Biochemist: The target is an AAA ATPase from Gammaproteobacteria: MKKILIIGNSGSGKSWLSEQLSRKLQLQEVNLDSIVWEPGGYNRKRSPEAIEDEIASLRTQHSWVIEGVFGALAEQLIPSADTLLFLDLEWSVCESSLHARGSESSKQLDVEQAEKNFSELLQWASEYSERESKSSWQFHQLLFNDFHGKKIRFATRSQVNSFVAETTC
The starting antibody Fv, numbered sequentially along each chain, is: VH: QVQLVQSGAEVKKPGSSVKVSCKASGYTFVLRDIHWVRQAPGQGLEWMGIIYPLDRETYYNQRFKGRVTITADESTSTAYMELSSLRSEDTAVYYCARGIGSGTRIEYWGQGTLVTVSS VL: DIVMTQTPLSLSVTPGQPASISCRSSQSLVNSGGKTYLHWYLQKPGQSPQLLIYKVSNRFSGVPDRFSGSGSGTDFTLKISRVEAEDVGVYYCMQGLQKPYTFGQGTKLEIK

Here is the predicted structure of the unmutated complex.
């Protein structure tokens, strides 16, 4: 495993899994959110050209672990990936993780606004299986089904933890 | 409070283009789809297309293929619909509307923009 | 494209009486997950459309309980148990199952 792509809902543990694999396998870690957004949250999206350039650069690199909810970007990386990991956890698990994470970057901001932003994110994440965009369960399922390399679907955190424990350099 | 405020009425000549803006407020703009729907005088509703600002993904009604372009500017929370090669039959009220991906229902509508195409 | 057909196209109702509007789709509006993507809208005179009922029978926030929706597959009904003066306008059904999304022709409700 040298080019690992991780997909799944918000709160499914993609970032944690990415970090574990990056450390164990000595891979460059990439979060698709960091490609899409300027620093400071969801309100400043990078230009289409800047995103496209970053994706093109990643396709030429030797190794990486890349994670995100953005199925359209994941689709562009699929031809370069040797491994596809789908964190297909139940919403209740994702919901618990989102609540436990808390608000990191907004602790100094208006408490009422931070609560509204989190509530909106939570609702959006709860719609994962019903959304029709490429950032949805249906599209992630399609990418997983069509992938011809090494692929694993995880339904539980225990399965994810076992996979990490069994992964050796 | 969710609010969609559209640009003002326009009078256009056949063959020209129109670009209608739709400024969203009261929610996180990139998390919800924006639909465009038009209504000719005395007629029903016609769906024109959709943008998912988070993915910048668009889908168009094939009846408008090649003439309609839907875009979004996330920094201003504004969606745009441009209709080119205007004809007199394009005279209508144009609505933007916010949807939810759960069953693709349209929940909140802008006030509408009358576009009149006359020679 | 999915064709949506409403009946009647016009309806004149005495205040306080019930009203019923039918909507028929050219194909089933049920997705692979068993959900039915049929929605109802009201356009009051001089106003933008507003959502009344989503996914057959769910009332949108702020919609009075005198409005109810029912049906399955291809045949759907919007009912108003007691028509009030504020209910005047054009009612549309809409399918949200597949693009292009399509509306019925509209049913104009008037008060006698």
């Amino acid at each position: 495993m040298k080019k690992i792509l991780i997909i799944g809902n918000s709160g499914s543990g993609k970032s944690w899994l990415s970090e574990q694999l990056s450390r164990k396998l000595q891979l460059q870690e990439v979060n698709l959110d960091s490609i899409v957004w300027e620093p400071g949250g969801y309100n400043r999206k990078r230009s289409p050209e800047a995103i496209e350039d970053e994706i093109a650069s990643l396709r030429t690199q030797h190794s990486w672990v890349i994670e995100g909810v953005f199925g359209a970007l994941a689709e562009q990386l699929i031809p370069s990936a040797d491994t596809l990991l789908f964190l297909d956890l139940e919403w209740s698990v994702c919901e618990s993780s989102l609540h436990a994470r808390g608000s990191e970057s907004s602790k100094q901001l208006d408490v009422e606004q931070a609560e509204k932003n989190f509530s909106e994110l939570l609702q959006w994440a709860s719609e994962y299986s019903e959304r029709e965009s490429k950032s949805s369960w249906q599209f992630h399922q399609l990418l997983f089904n069509d992938f011809h390399g090494k692929k694993i679907r995880f339904a539980t955190r225990s399965q994810v933890n076992s996979f990490v424990a069994e992964t050796t350099c | 409070q969710v609010q969609l405020v559209q640009s003002g009425a326009e009078v256009k000549k056949p063959g020209s283009s129109v670009k209608v803006s739709c400024k969203a407020s009261g929610y996180t703009f990139v998390l919800r789809d924006i639909h465009w729907v038009r209504q000719a005088p005395g007629q029903g509703l016609e769906w024109m297309g959709i943008i998912y600002p988070l993915d910048r993904e668009t889908y168009y009604n094939q009846r408008f293929k090649g003439r309609v372009t839907i875009t979004a500017d996330e920094s201003t929370s504004t969606a745009y619909m441009e209709l080119s090669s205007l004809r007199s039959e394009d005279t209508a009220v144009y609505y933007c509307a916010r949807g939810i991906g759960s069953g693709t229902r349209i929940e909140y509508w802008g006030q509408g923009t009358l576009v009149t195409v006359s020679s | 494209d999915i064709v949506m057909t409403q009946t009647p196209l016009s309806l004149s109702v005495t205040p306080g009486q019930p009203a019923s509007i039918s909507c028929r789709s050219s194909q089933s509006l049920v997705n692979s997950g068993g959900k039915t993507y049929l929605h109802w809208y009201l356009q009051k005179p001089g106003q933008s459309p507003q959502l009344l009922i989503y996914k057959v029978s769910n009332r949108f926030s702020g919609v009075p309980d005198r409005f109810s929706g029912s049906g399955s597959g291809t045949d759907f009904t919007l009912k108003i148990s007691r028509v009030e003066a504020e209910d005047v306008g054009v009612y549309y059904c809409m399918q949200g199952l597949q693009k292009p999304y399509t509306f019925g022709q509209g049913t104009k409700l008037e008060i006698k």
Where do they meet?

Structural biologist: The target offers aromatic Trp37, Phe70 and Trp124, basic Lys45, helical Glu120, Glu127 and Glu130, and a polar loop from Arg131 to Ser135. Every structure and outcome here comes from computational prediction, not measurement.

Biochemist: What does heavy-chain p.Ile100Thr + light-chain p.Tyr37Ser do?

Structural biologist: Predicted binding is improved, and this becomes the parent. Heavy-chain residue 100 only grazes target Glu127 either way, and light-chain residue 37 has no lasting contact, so neither explains the gain directly. Elsewhere, heavy-chain Gly101 gains a backbone hydrogen bond to target Arg131, while heavy-chain Arg32 trades its salt bridge with target Glu127 for packing against Gln123.

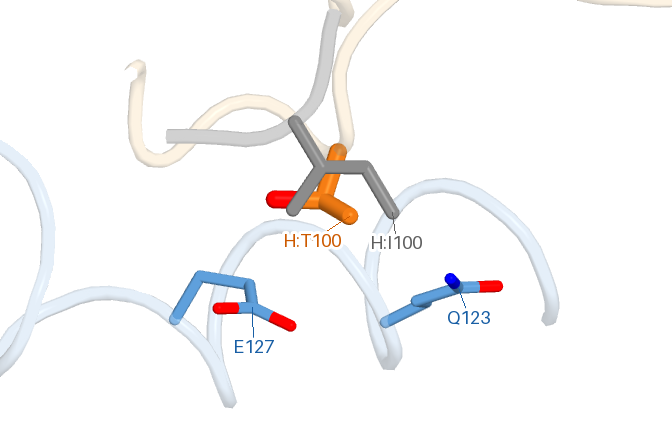
Heavy-chain p.Ile100Thr is shown with the old side chain gray, the new orange, and target Gln123 and Glu127 blue. These views use one predicted model apiece and draw its polar contacts as dashes; the description keeps to bonds found in a majority of the models.

Biochemist: And heavy-chain p.Asp55Ser + p.Glu57Trp?

Structural biologist: Predicted affinity falls sharply, with no reliable placement of the antibody. In the parent, these CDR-H2 acids hydrogen-bond to target Ser133, Ser135 and the Lys134 backbone. A short hydroxyl and a bulky indole may be unable to reproduce that network.

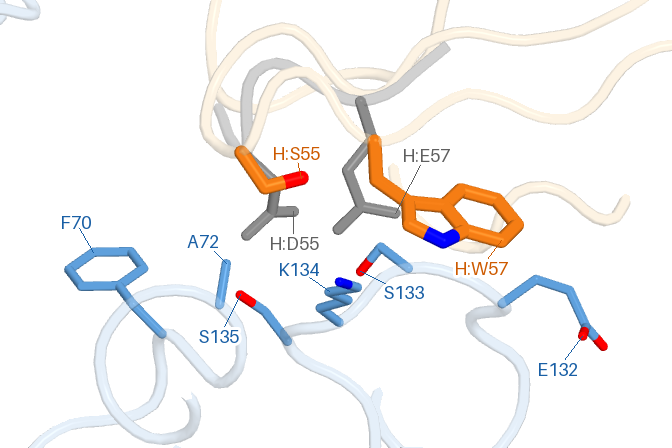
Heavy-chain p.Asp55Ser + p.Glu57Trp appears with target Ser133, Lys134 and Ser135.

Biochemist: What about heavy-chain p.Leu54Phe + p.Ser102Trp?

Structural biologist: It is a far poorer predicted binder, with an uncertain pose. The parent's leucine nestles against target Trp37, Phe70 and Trp124, and its serine pairs backbones with target Glu132. Either larger ring might crowd its site.

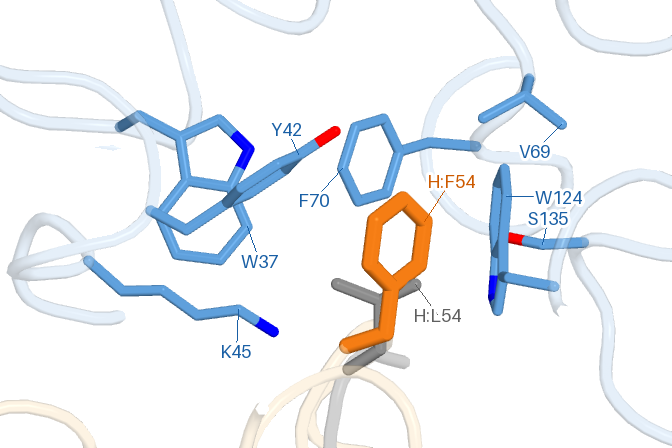
Heavy-chain p.Leu54Phe is drawn with target Trp37, Phe70 and Trp124.

Biochemist: How does heavy-chain p.Leu54Glu + p.Glu57Gln fare?

Structural biologist: Predicted binding is greatly reduced. Heavy-chain Glu54 hydrogen-bonds to target Ser135 but gives up the aromatic packing, Gln57 only skims the target loop, and heavy-chain Asp55 loses both bonds to the target serines. A charge probably suits the aromatic patch poorly, though either edit could contribute.

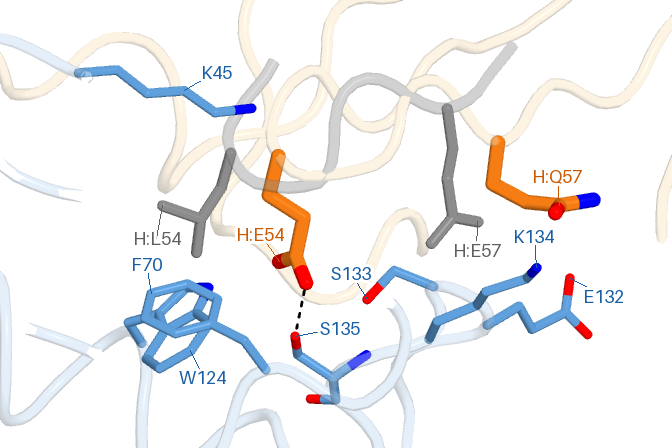
Heavy-chain p.Leu54Glu + p.Glu57Gln appears with target Phe70, Trp124, Lys134 and Ser135.

Biochemist: What happens with heavy-chain p.Thr28Asn + p.Leu31Phe?

Structural biologist: Predicted affinity rises, and both CDR-H1 edits are kept. Asparagine exchanges threonine's side-chain bond to target Glu120 for bonds to Asn117 and the Tyr42 backbone. Phenylalanine retains leucine's contacts with target Glu120 and Trp124 and adds Tyr42 and Leu121. Broader packing, new hydrogen bonds or both may help.

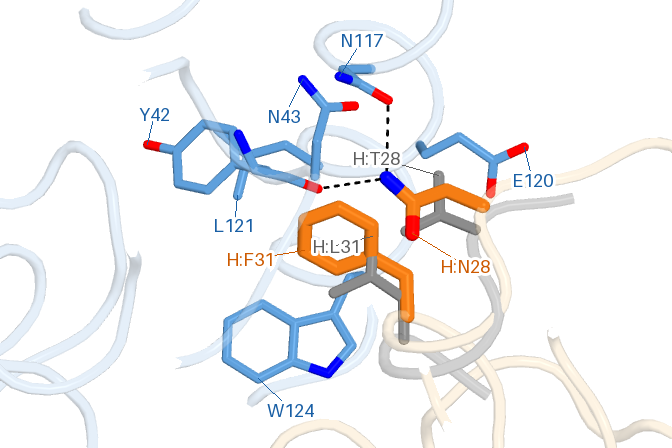
Heavy-chain p.Thr28Asn + p.Leu31Phe is shown with target Tyr42, Asn117, Leu121 and Trp124.

Biochemist: And heavy-chain p.Tyr52Ser + p.Glu57Leu?

Structural biologist: This is a much poorer predicted binder, and no dependable pose emerges. The parent's tyrosine rests against target Ser133, and its glutamate bonds to the target's Lys134 backbone. Serine offers less surface, and leucine's side chain cannot hydrogen-bond.

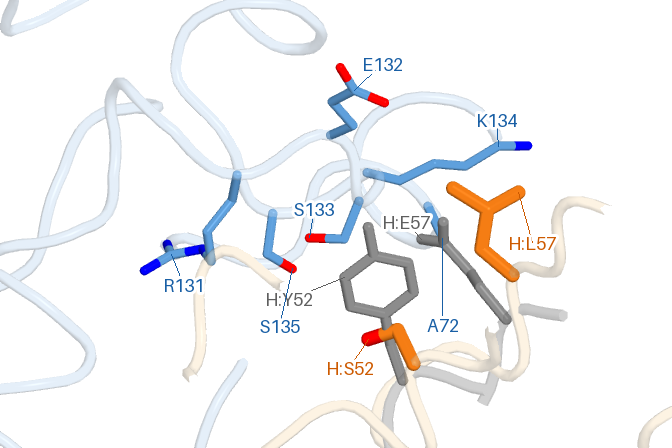
Heavy-chain p.Tyr52Ser + p.Glu57Leu appears with target Ser133 and Lys134.

Biochemist: What comes of heavy-chain p.Phe31Glu + p.Ser102Val?

Structural biologist: Predicted binding is strongly reduced, leaving the new contacts uncertain. Glutamate would replace a ring lying against target Leu121 and Trp124 with a negative charge beside Glu120. Branched valine might also disturb serine's backbone pairing with target Glu132.

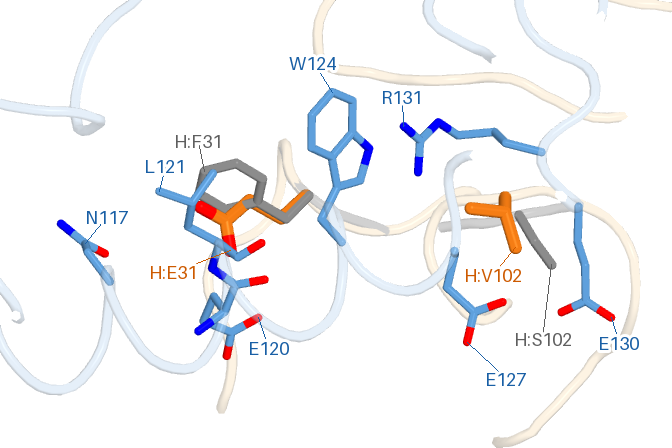
Heavy-chain p.Phe31Glu + p.Ser102Val is overlaid on the parent's pose, with target Glu120, Trp124 and Glu130.

Biochemist: How about heavy-chain p.Asn28Ile + light-chain p.Lys99Arg?

Structural biologist: Predicted binding is essentially unchanged, so the parent stays. Isoleucine replaces asparagine's hydrogen bonds with packing against target Asn117 and Glu120. Arginine keeps lysine's salt bridge to target Glu132 and adds a bond to its backbone. The edits may be neutral or may cancel.

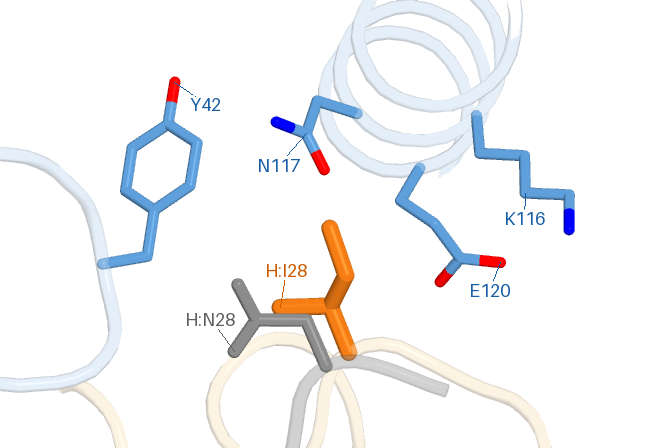
Heavy-chain p.Asn28Ile is drawn with target Tyr42, Asn117 and Glu120.

Biochemist: What does the round with heavy-chain p.Glu57Asp + p.Thr100Val show?

Structural biologist: Predicted affinity falls steeply. Aspartate still touches target Lys134 but loses the bond to its backbone and the Ser133 contact, perhaps because it is one carbon shorter. Valine loses threonine's faint contacts with target Gln123 and Glu127, so the cause is not isolated.

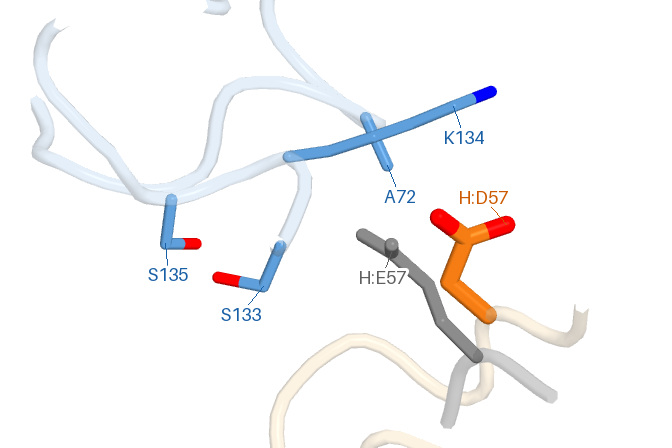
Heavy-chain p.Glu57Asp appears with target Ser133 and Lys134.

Biochemist: And heavy-chain p.Phe31Leu + p.Tyr52Glu?

Structural biologist: The result is a far poorer predicted binder. Returning to leucine forfeits target Tyr42 and Leu121. Glutamate touches target Ser133 as tyrosine did, but heavy-chain Asp55 loses its hold on that serine, so another acid may unsettle CDR-H2.

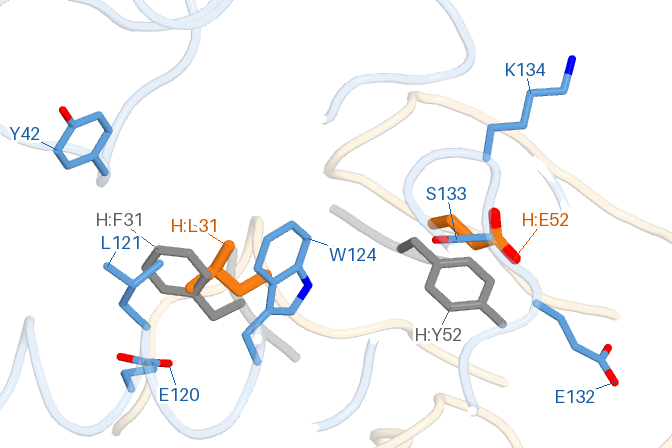
Heavy-chain p.Phe31Leu + p.Tyr52Glu is shown with target Tyr42, Leu121 and Ser133.

Biochemist: What about heavy-chain p.Arg56Asp + light-chain p.Lys99Arg?

Structural biologist: This is a better predicted binder and becomes the parent. Heavy-chain Arg56 holds a positive charge near target Lys45, whereas aspartate forms a salt bridge with it, although two heavy-chain backbone bonds to that lysine disappear. Light-chain Arg99 again adds a bond to the target's Glu132 backbone. Replacing repulsion with attraction is a plausible explanation, but neither edit appears alone.

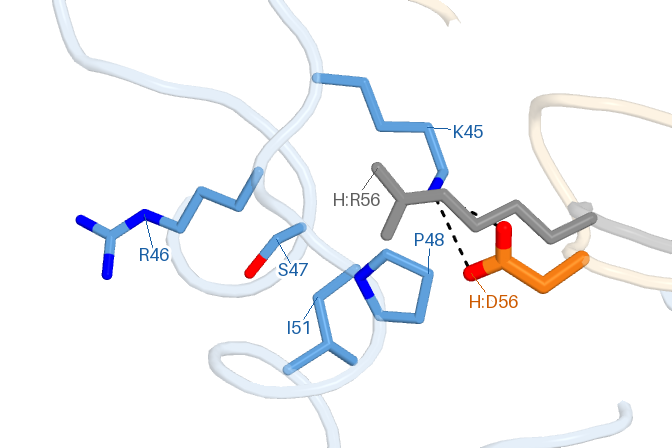
Heavy-chain p.Arg56Asp is drawn with target Lys45 and Pro48.

Biochemist: How does heavy-chain p.Tyr27Phe + light-chain p.Leu97Val fare?

Structural biologist: Predicted binding stays about the same, and neither edit is kept. Both positions are peripheral, just brushing target Glu120 and Glu132, respectively, before and after.

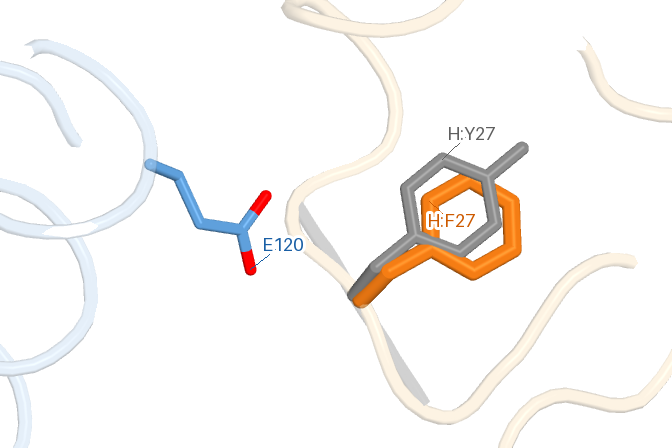
Heavy-chain p.Tyr27Phe appears with target Glu120.

Biochemist: And heavy-chain p.Glu57Leu + light-chain p.Lys55Arg?

Structural biologist: Predicted binding is reduced. Leucine still lies against target Ser133 and Lys134 but lacks glutamate's bond to the Lys134 backbone. Arginine preserves lysine's salt bridge with target Glu130, making the missing hydrogen bond the likelier cause.

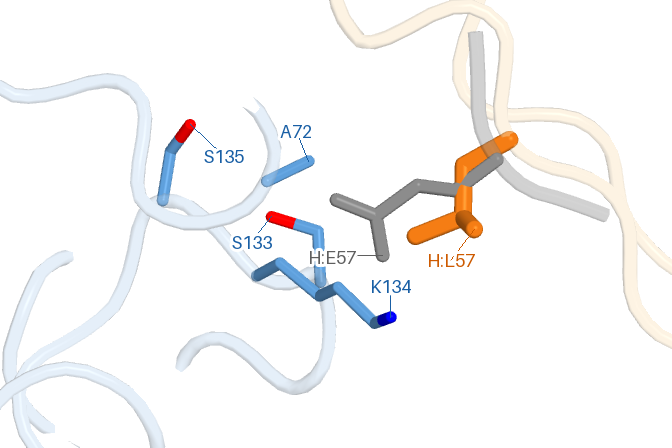
Heavy-chain p.Glu57Leu is shown with target Ser133 and Lys134.

Biochemist: What happens with heavy-chain p.Val30Ile + p.Phe31Asn?

Structural biologist: Predicted affinity falls. Isoleucine meets target Trp37 and Lys45 just as valine does. Asparagine bonds to target Glu120 but surrenders phenylalanine's broad packing, which in this parent extends to target Trp37. The polar contact seems insufficient compensation.

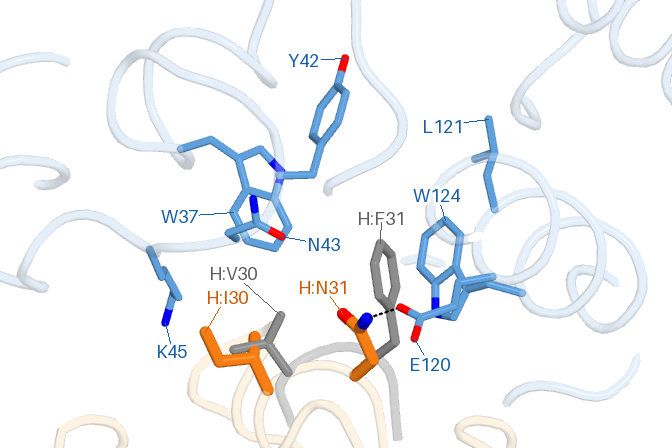
Heavy-chain p.Val30Ile + p.Phe31Asn appears with target Trp37, Tyr42, Glu120 and Trp124.

Biochemist: What does heavy-chain p.Asp55Lys + light-chain p.Ser32Asn do?

Structural biologist: It gives a poorer predicted binder. Lysine lies against target Val36, Phe70 and Leu73, abandoning aspartate's bonds to Ser133 and Ser135. That loss probably matters more than the light-chain edit, where both residues merely graze target Gln138.

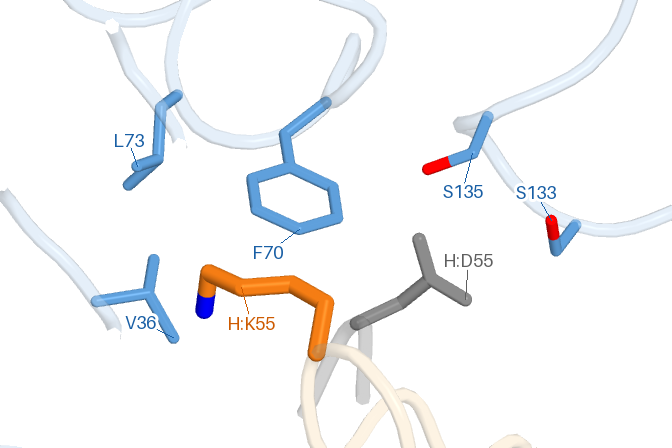
Heavy-chain p.Asp55Lys is drawn with target Val36, Phe70, Ser133 and Ser135.

Biochemist: And heavy-chain p.Leu54Asn + p.Ser102Gly?

Structural biologist: Predicted binding is greatly reduced. Asparagine keeps leucine's contacts with target Phe70 and Trp124 but loses Trp37. Glycine loses serine's packing and its backbone bond to target Glu132. Added polarity at the aromatic patch and a looser CDR-H3 could both contribute.

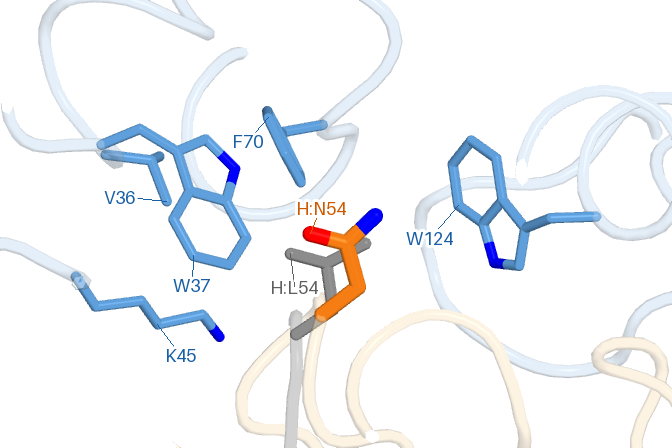
Heavy-chain p.Leu54Asn appears with target Trp37, Phe70 and Trp124.

Biochemist: Which design comes out best overall?

Structural biologist: The parent from round eleven, a far better predicted binder than the start. It carries heavy-chain p.Thr28Asn + p.Leu31Phe + p.Arg56Asp + p.Ile100Thr and light-chain p.Tyr37Ser + p.Lys99Arg, and its interface is modelled with confidence. Its sequence is: VH: QVQLVQSGAEVKKPGSSVKVSCKASGYNFVFRDIHWVRQAPGQGLEWMGIIYPLDDETYYNQRFKGRVTITADESTSTAYMELSSLRSEDTAVYYCARGTGSGTRIEYWGQGTLVTVSS VL: DIVMTQTPLSLSVTPGQPASISCRSSQSLVNSGGKTSLHWYLQKPGQSPQLLIYKVSNRFSGVPDRFSGSGSGTDFTLKISRVEAEDVGVYYCMQGLQRPYTFGQGTKLEIK

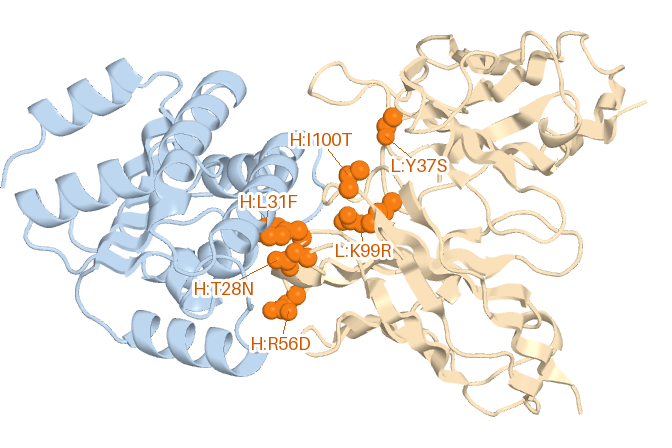
The final complex shows the target pale blue, the binder pale orange, and side chains differing from the start as orange spheres.

Biochemist: So what does this target want from a binder?

Structural biologist: The predictions favor hydrophobic packing flanked by well-matched polar groups, though paired edits make each preference an inference. Heavy-chain Phe31 and Leu54 cover the target's aromatic patch, with a ring preferred at the first position and a medium aliphatic chain at the second. Heavy-chain Tyr52, Asp55, Glu57 and a small Ser102 hold the target's Glu132 to Ser135 stretch through packing and hydrogen bonds. Opposite charges complete the interface: heavy-chain Asp56 faces target Lys45, and light-chain Lys55 and Arg99 face target Glu130 and Glu132.

On the heavy chain, the predictions argue against polar residues at 31 or 54, added bulk at 54 or 102, glycine at 102, positive charge at 55 or 56, losing the ring at 52, and shortening or replacing the glutamate at 57.